# Fitting a helical minibinder to LolA

A binder for LolA from Archangium faces a mixed chemical surface. The site combines greasy side chains on β-strands with loops that offer backbone hydrogen-bonding groups and scattered charges. An 82-residue minibinder, built around two helices, has to cover the oily parts without crowding them or leaving polar groups unpaired.

Target sequence: MGDTMRWMYWLPGAILFTAPLALAQTPEAANMRSFTATLVNIAQGGKDMPSKQRLTVRGDMMNFRSGDELGGILLDFTQGKTWILIPPEKVAIESSFTRSLEFPLSLILTDASGNPCGKEPTLKCTREGEETAVGRPTVKWRLVQTNRDQTTYTAMLWVDPKLGALVRLTLEKGEGIELRDLREGPVEDAFVQFPAGFTKVDEKNLRHEDEPAPTPKPKKKGTPPPKKP

Starting binder sequence: MSEEEISRDPAEKLIEFFQALGQIAQRNETLLKQLEELEEELEETEDEEERERLKRRIERIFKRSMRVIIRDFRELIERFER

The predicted pose of the binder on its target:
């Protein structure tokens, strides 16, 4: 059993800078994103749309709200859960999100590779270089996707590798999203964890009685034999 | 005219998602302000019968508004499943 010392000798870089530092960075970069920002939607032609939302992120927790107080929508990308927060009632309406919702969101919170396409193998992102965007050092990526009819489209994506997040996205006609007033650093726990003292309410208990059944496949999805147009 | 325009662009879907999520968040903010105002009125009300009427009104507003918000969120998810 005396191989403990071999492991210590196997870390030569510790004195000089190299392998240990890289190993220490990888899991921290993925789990340590912590920031606030204002999310701004941008219309075709590059004009800011009037709606602005506050974003608070830590790890895989994201709070998205319009106001300054606790509230809004809390997303947990690890559990696949959402909560609509109602602080005056101390209630959180819980629902789960499907796999298809996860697909677009994979562009927002990048993994340790920093490639915004890294979680989705059908997407192709090409690194275009480094530049400053929204006051932060970023890596610019080009997303090119070929549609079934062989047409293509292009989006430009700016990822801040230290944040582990996309900070700007634009399409060819100038529409997009952008994070502004971005502040990296500790965030208030109340925005990025399930708030203490809140009662979870399953959204099913508030569900469909207001909803006209569009077409009823009695139970909805999935039950009928697969259909295609 | 048929609607054959289903966005297949993941970046475009992300933009549409956050635009719709913003509308949902704004509706939730409106609800929160309304509930806060009613809770303040409840704190200032001493008559027990009036307090009970306020509590019932708060419950009705919460339930109605939440059904709309949840419906809108569910419709957002369904739109991106295609």

Every structure and every effect on binding described here comes from computation, with no experimental measurement behind it. Each variant makes one swap in the current lead, the best design so far, and is compared with it.

## F17→W

Problem: Binder F17, on the first helix, rests against target L101 and L105. What does tryptophan's larger ring system do here?

Solution: Predicted binding is weaker, so the starting design remains the current lead. W17 reaches the same leucines, but the binder shifts, and its L32 loses touch with target I86 and P87. Accommodating the extra bulk may disturb the fit farther along the helix.

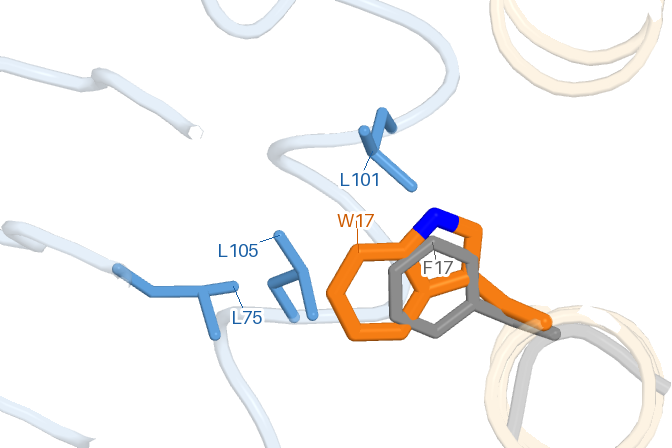
F17→W beside target L75, L101 and L105, with the old side chain in gray, the new one in orange and target residues in blue. The close-ups each come from a single predicted structure, whose polar contacts are dashed; the text counts only contacts that most of the models share.

## L21→V

Problem: Binder L21, in the first helix, nestles against target F64 and I73. How does valine compare?

Solution: The predicted loss is large, and leucine stays. The variant cannot be placed on the target with confidence, so there are no new contacts to interpret. Valine is shorter and less comfortable in a helix, and either property could matter.

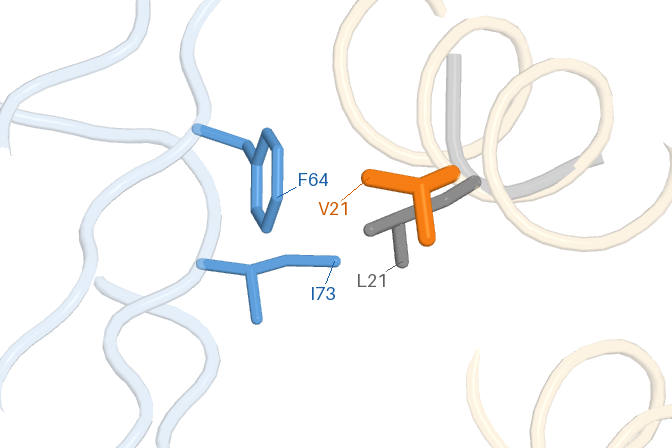
L21→V with target F64 and I73.

## I24→F

Problem: One helical turn along, binder I24 also touches target I73. What happens with an aromatic ring in its place?

Solution: Predicted binding is much weaker, and the swap is dropped. F24 keeps target I73 and adds I84, but binder A25 parts from target F64 and R65, and the backbone of binder Q26 loses its hydrogen bond to target S66. The ring probably wedges the neighboring stretch of helix away.

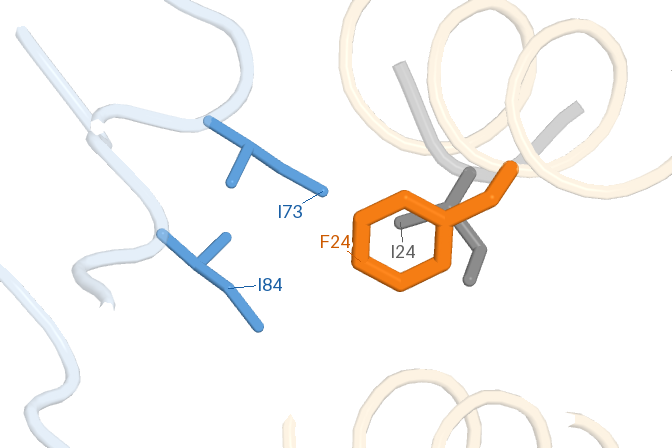
I24→F with target I73 and I84.

## L32→F

Problem: Binder L32, later in the first helix, lies against target I86, P87 and P88. How does phenylalanine fare on this patch?

Solution: It brings a predicted loss, so leucine remains. F32 touches the prolines but not I86, and the hydrogen bond from binder Q26 to target S66 disappears, although binder E29 gains one to that serine. The rigid ring may be too bulky to sit here without disturbing its neighbors.

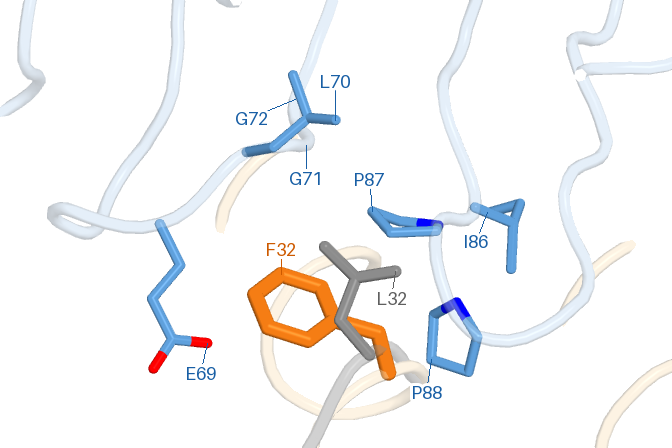
L32→F among target E69 to G72 and I86 to P88.

## R8→Q

Problem: Binder R8, in the loop before the first helix, sits near another positive charge, target R148. What follows from a swap to neutral glutamine?

Solution: Predicted binding weakens, and arginine is retained. Q8 only grazes target Q145, N147 and Y153, while binder F18 loses contact with target L105. Removing a repulsion would ordinarily help, and the contacts do not clearly explain this result.

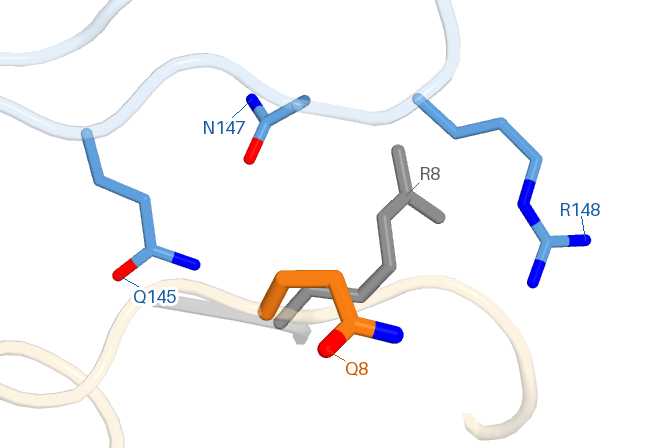
R8→Q near target Q145, N147 and R148.

## K13→L

Problem: Binder K13, early in the first helix, just brushes target P104. What does a nonpolar leucine make of that position?

Solution: Predicted binding is about the same, and the current lead stands. L13 settles against P104, but other contacts slip, including binder I24 with target I73. The local improvement may be offset by those changes.

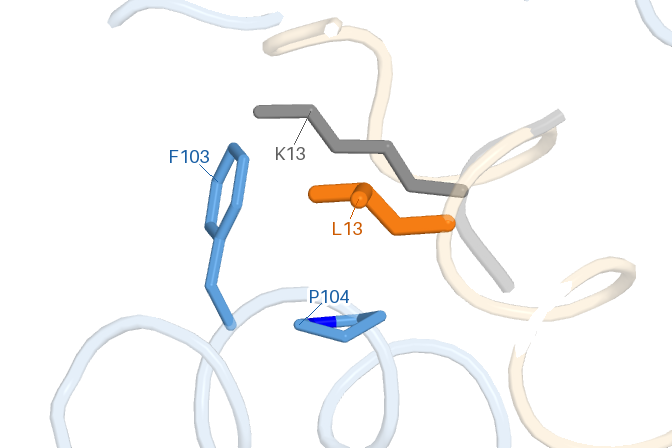
K13→L beside target F103 and P104.

## I69→Y

Problem: On the second helix, binder I69 meets target I84. How does tyrosine, with its ring and hydroxyl, change things?

Solution: There is essentially no predicted change, so the swap is left behind. Y69 keeps I84 and hydrogen-bonds to the backbone of target G72 and L85. However, the binder moves, and its L21 loses target I73. The new bonds may only repay the cost of rearranging.

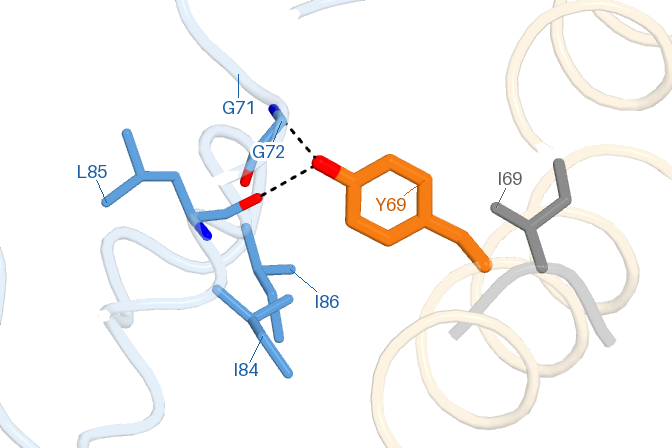
I69→Y near target G72, I84 and L85, with the old binder overlaid on the new pose.

## F18→Y

Problem: Binder F18, on the first helix, sits among target L39, F64, L105 and I108. What does adding a hydroxyl do in such oily surroundings?

Solution: Predicted binding is stronger, and this variant becomes the current lead. Y18 holds on to target L39 and F64 and reaches I177 in place of L105 and I108. No hydrogen bond appears for the hydroxyl, so a better-seated ring is a plausible reason, though neighboring contacts also reshuffle.

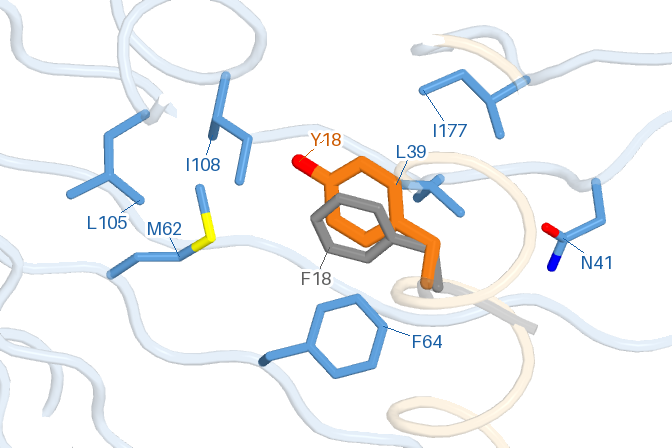
F18→Y surrounded by target L39, N41, M62, F64, L105, I108 and I177.

## P10→R

Problem: Binder P10 begins the first helix and, in the current lead, touches target F103 and L123. What is the effect of a long, charged arginine?

Solution: The result is a large predicted loss, and proline stays. R10 keeps both neighbors and its backbone hydrogen-bonds to target Q145, but the distant bond from binder Q26 to target S66 is lost. Proline often suits the start of a helix, and a charge may be costly against this nonpolar patch.

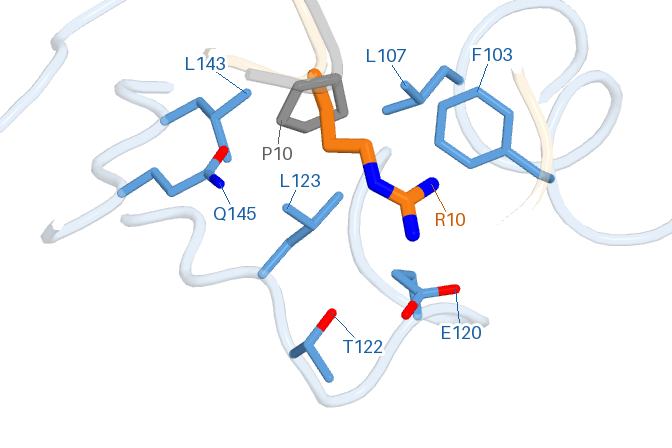
P10→R with target F103, L123 and Q145.

## E39→Y

Problem: Binder E39, far along the first helix, lies close to target E89, which is also negative. How does tyrosine behave here?

Solution: This swap gives a predicted gain and joins Y18 in the current lead. Y39 lies against target P88 and E89 and hydrogen-bonds to the glutamate. Relief of repulsion, added packing and the new bond could all contribute, and this variant cannot separate them.

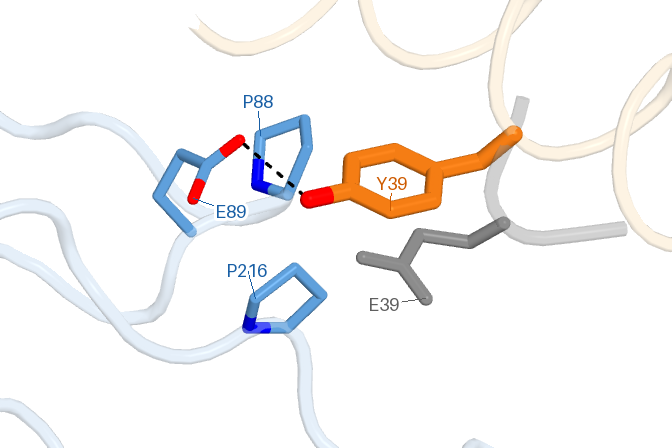
E39→Y beside target P88, E89 and P216.

## I15→V

Problem: Binder I15, in the first helix, contacts target L169, L171, E175 and G176. Does trimming one carbon matter?

Solution: Predicted binding holds steady, and the current lead keeps isoleucine. V15 gives up E175 but retains the other partners. Covering the leucines seems to be the main job, and valine can still do it.

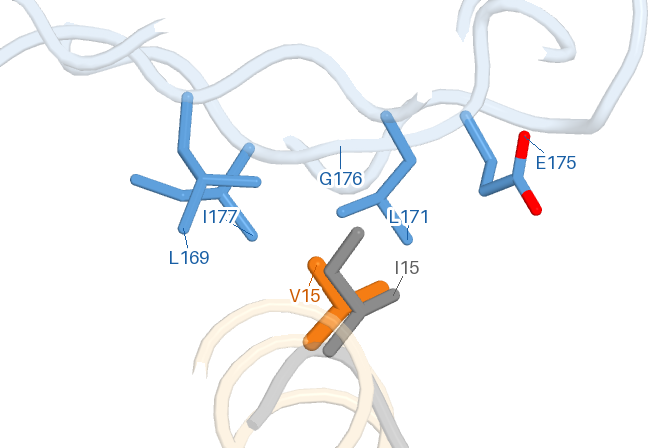
I15→V with target L169, L171, E175, G176 and I177.

## S7→L

Problem: Binder S7, in the opening loop, makes only glancing contact with target N147. What comes of putting leucine there?

Solution: Neither a predicted gain nor a loss emerges, so serine remains. L7 finds target F103, and binder I6 meets target R99. Contacts made by a potentially flexible loop may be worth little once the cost of holding it still is paid.

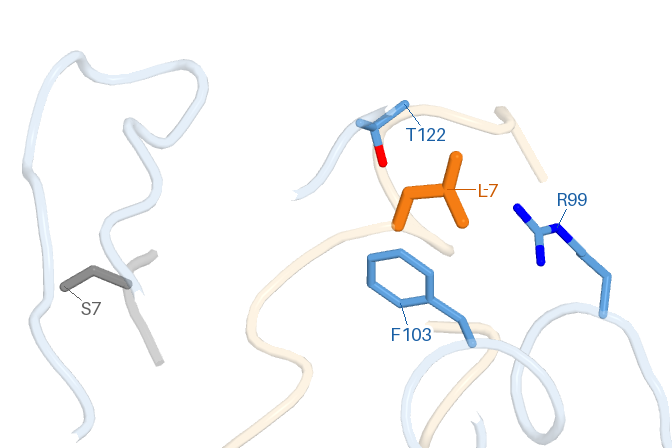
S7→L near target R99, F103 and T122, with the old binder overlaid on the new pose.

## E29→A

Problem: Binder E29, on the first helix, leans on target loop residues S66 and G67. How does small, helix-friendly alanine compare?

Solution: The variant shows a predicted loss and is set aside. A29 touches target E69 instead, and hydrogen bonds vanish between binder Q26 and target S66 and between binder N28 and target G72. The glutamate probably helps keep this loop aligned with its polar partners.

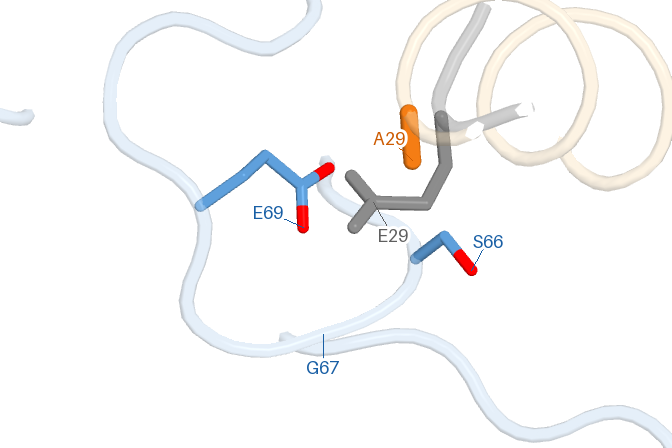
E29→A with target S66, G67 and E69.

## N28→H

Problem: Next door, binder N28 hydrogen-bonds to the backbone of target G72 and L85. What happens when histidine, also polar, takes over?

Solution: Predicted binding becomes far weaker, so asparagine stays. H28 keeps the L85 bond and presses against target G72 and I84, but no longer bonds to G72. Asparagine's compact amide apparently bridges the backbone segments with a geometry the ring cannot match.

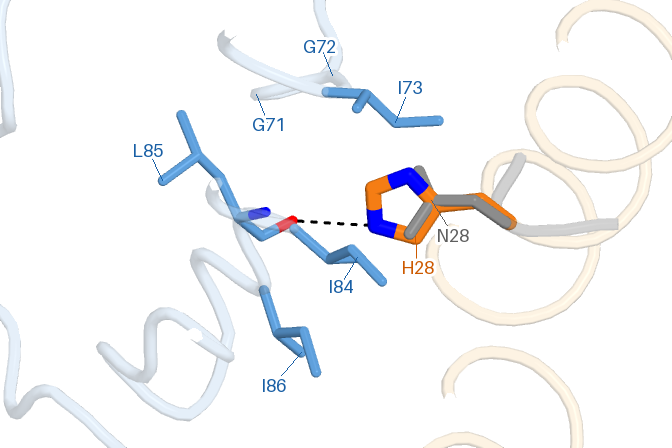
N28→H between target G71 to I73 and I84 to I86.

## E12→K

Problem: Binder E12, near the start of the first helix, rests on target L171. Does reversing its charge make a difference?

Solution: Predicted binding is effectively unchanged, and the swap is not kept. K12 touches the same leucine. That contact likely uses the hydrocarbon stretch both side chains have, leaving the charged tip with little role.

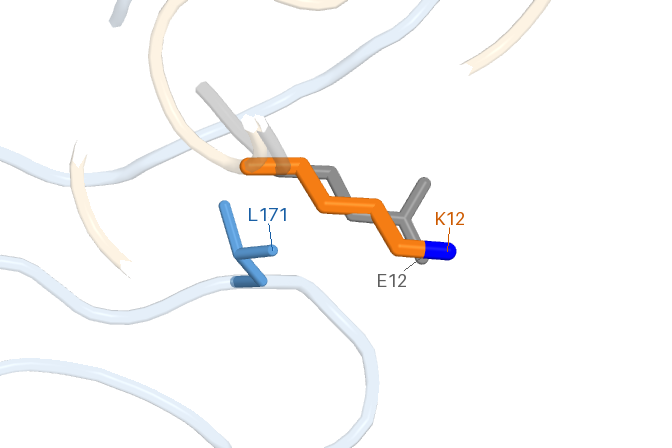
E12→K beside target L171.

## F17→V

Problem: In the current lead, binder F17 touches target L105. What does shrinking it to valine do?

Solution: Predicted binding stays about level, and phenylalanine is retained. V17 contacts target L101 instead, while binder I24 regains target I73. Taken with the tryptophan variant, made on the starting design, this suggests the position needs no ring and tolerates shrinking better than growing.

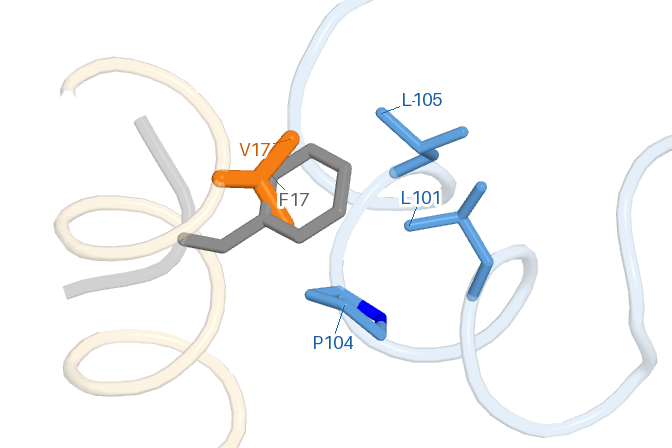
F17→V with target L101, P104 and L105.

## L32→I

Problem: Binder L32 still lies against target I86, P87 and P88. How does isoleucine, the same size but branched differently, fare?

Solution: There is no appreciable predicted change, so the current lead stands. I32 keeps the prolines and loses I86, as phenylalanine does, which points toward bulk as the ring's problem. Binder N28 also loses its bond to target G72 here, so that bond alone probably cannot explain the large predicted loss with N28→H.

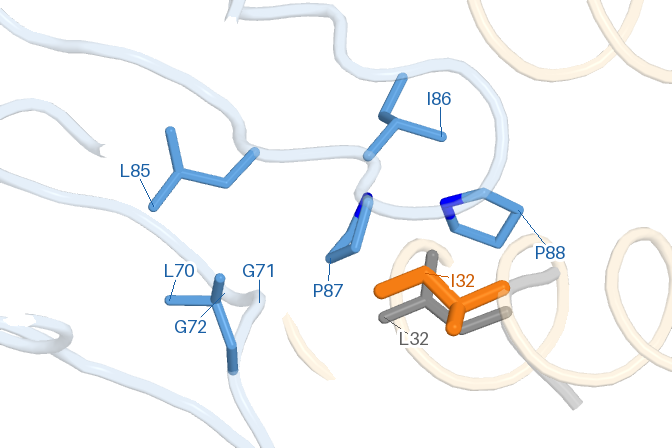
L32→I among target L70 to G72 and L85 to P88.

## The resulting design: F18→Y with E39→Y

The best design carries F18→Y and E39→Y, and its predicted binding is much stronger than that of the starting binder. Its modelled interface is a confident one.

Final binder sequence: MSEEEISRDPAEKLIEFYQALGQIAQRNETLLKQLEELYEELEETEDEEERERLKRRIERIFKRSMRVIIRDFRELIERFER

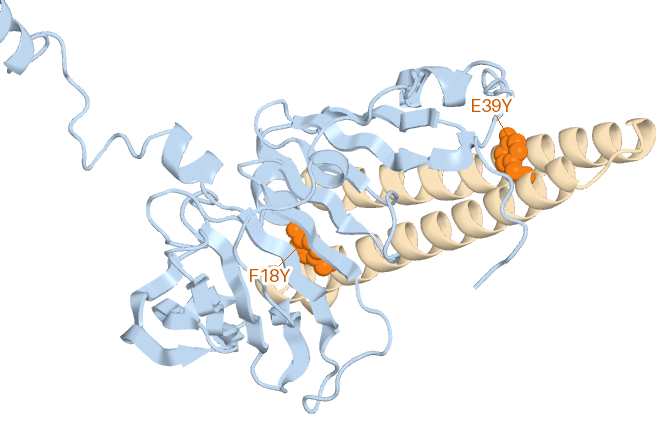
The whole final complex, with LolA in pale blue, the binder in pale orange and the side chains from F18→Y and E39→Y as orange spheres.

## What LolA wants from a binder

The predictions favor a first helix with closely fitted, largely nonpolar side chains: tyrosine at binder position 18 against target L39, F64 and I177, leucine at 21 against target F64 and I73, and proline at 10 beside target L123. Aliphatic residues suit binder positions 15 and 32, with some freedom of shape.

They also favor specific polar partners. Binder N28 bridges target backbone groups, binder Q26 and E29 engage the target loop around S66, and tyrosine at binder position 39 suits target P88 and E89 better than glutamate does. On the second helix, binder M66, I70 and F73 add modelled packing and binder R74 pairs with target E203, though no swap tests those positions.

The predictions argue against larger aromatics at binder positions 17, 24 and 32, shortening L21 to valine or E29 to alanine, histidine at 28, arginine at 10 and glutamine at 8. A new local contact often brings no predicted gain, so each swap is best judged by how the whole interface sits afterward.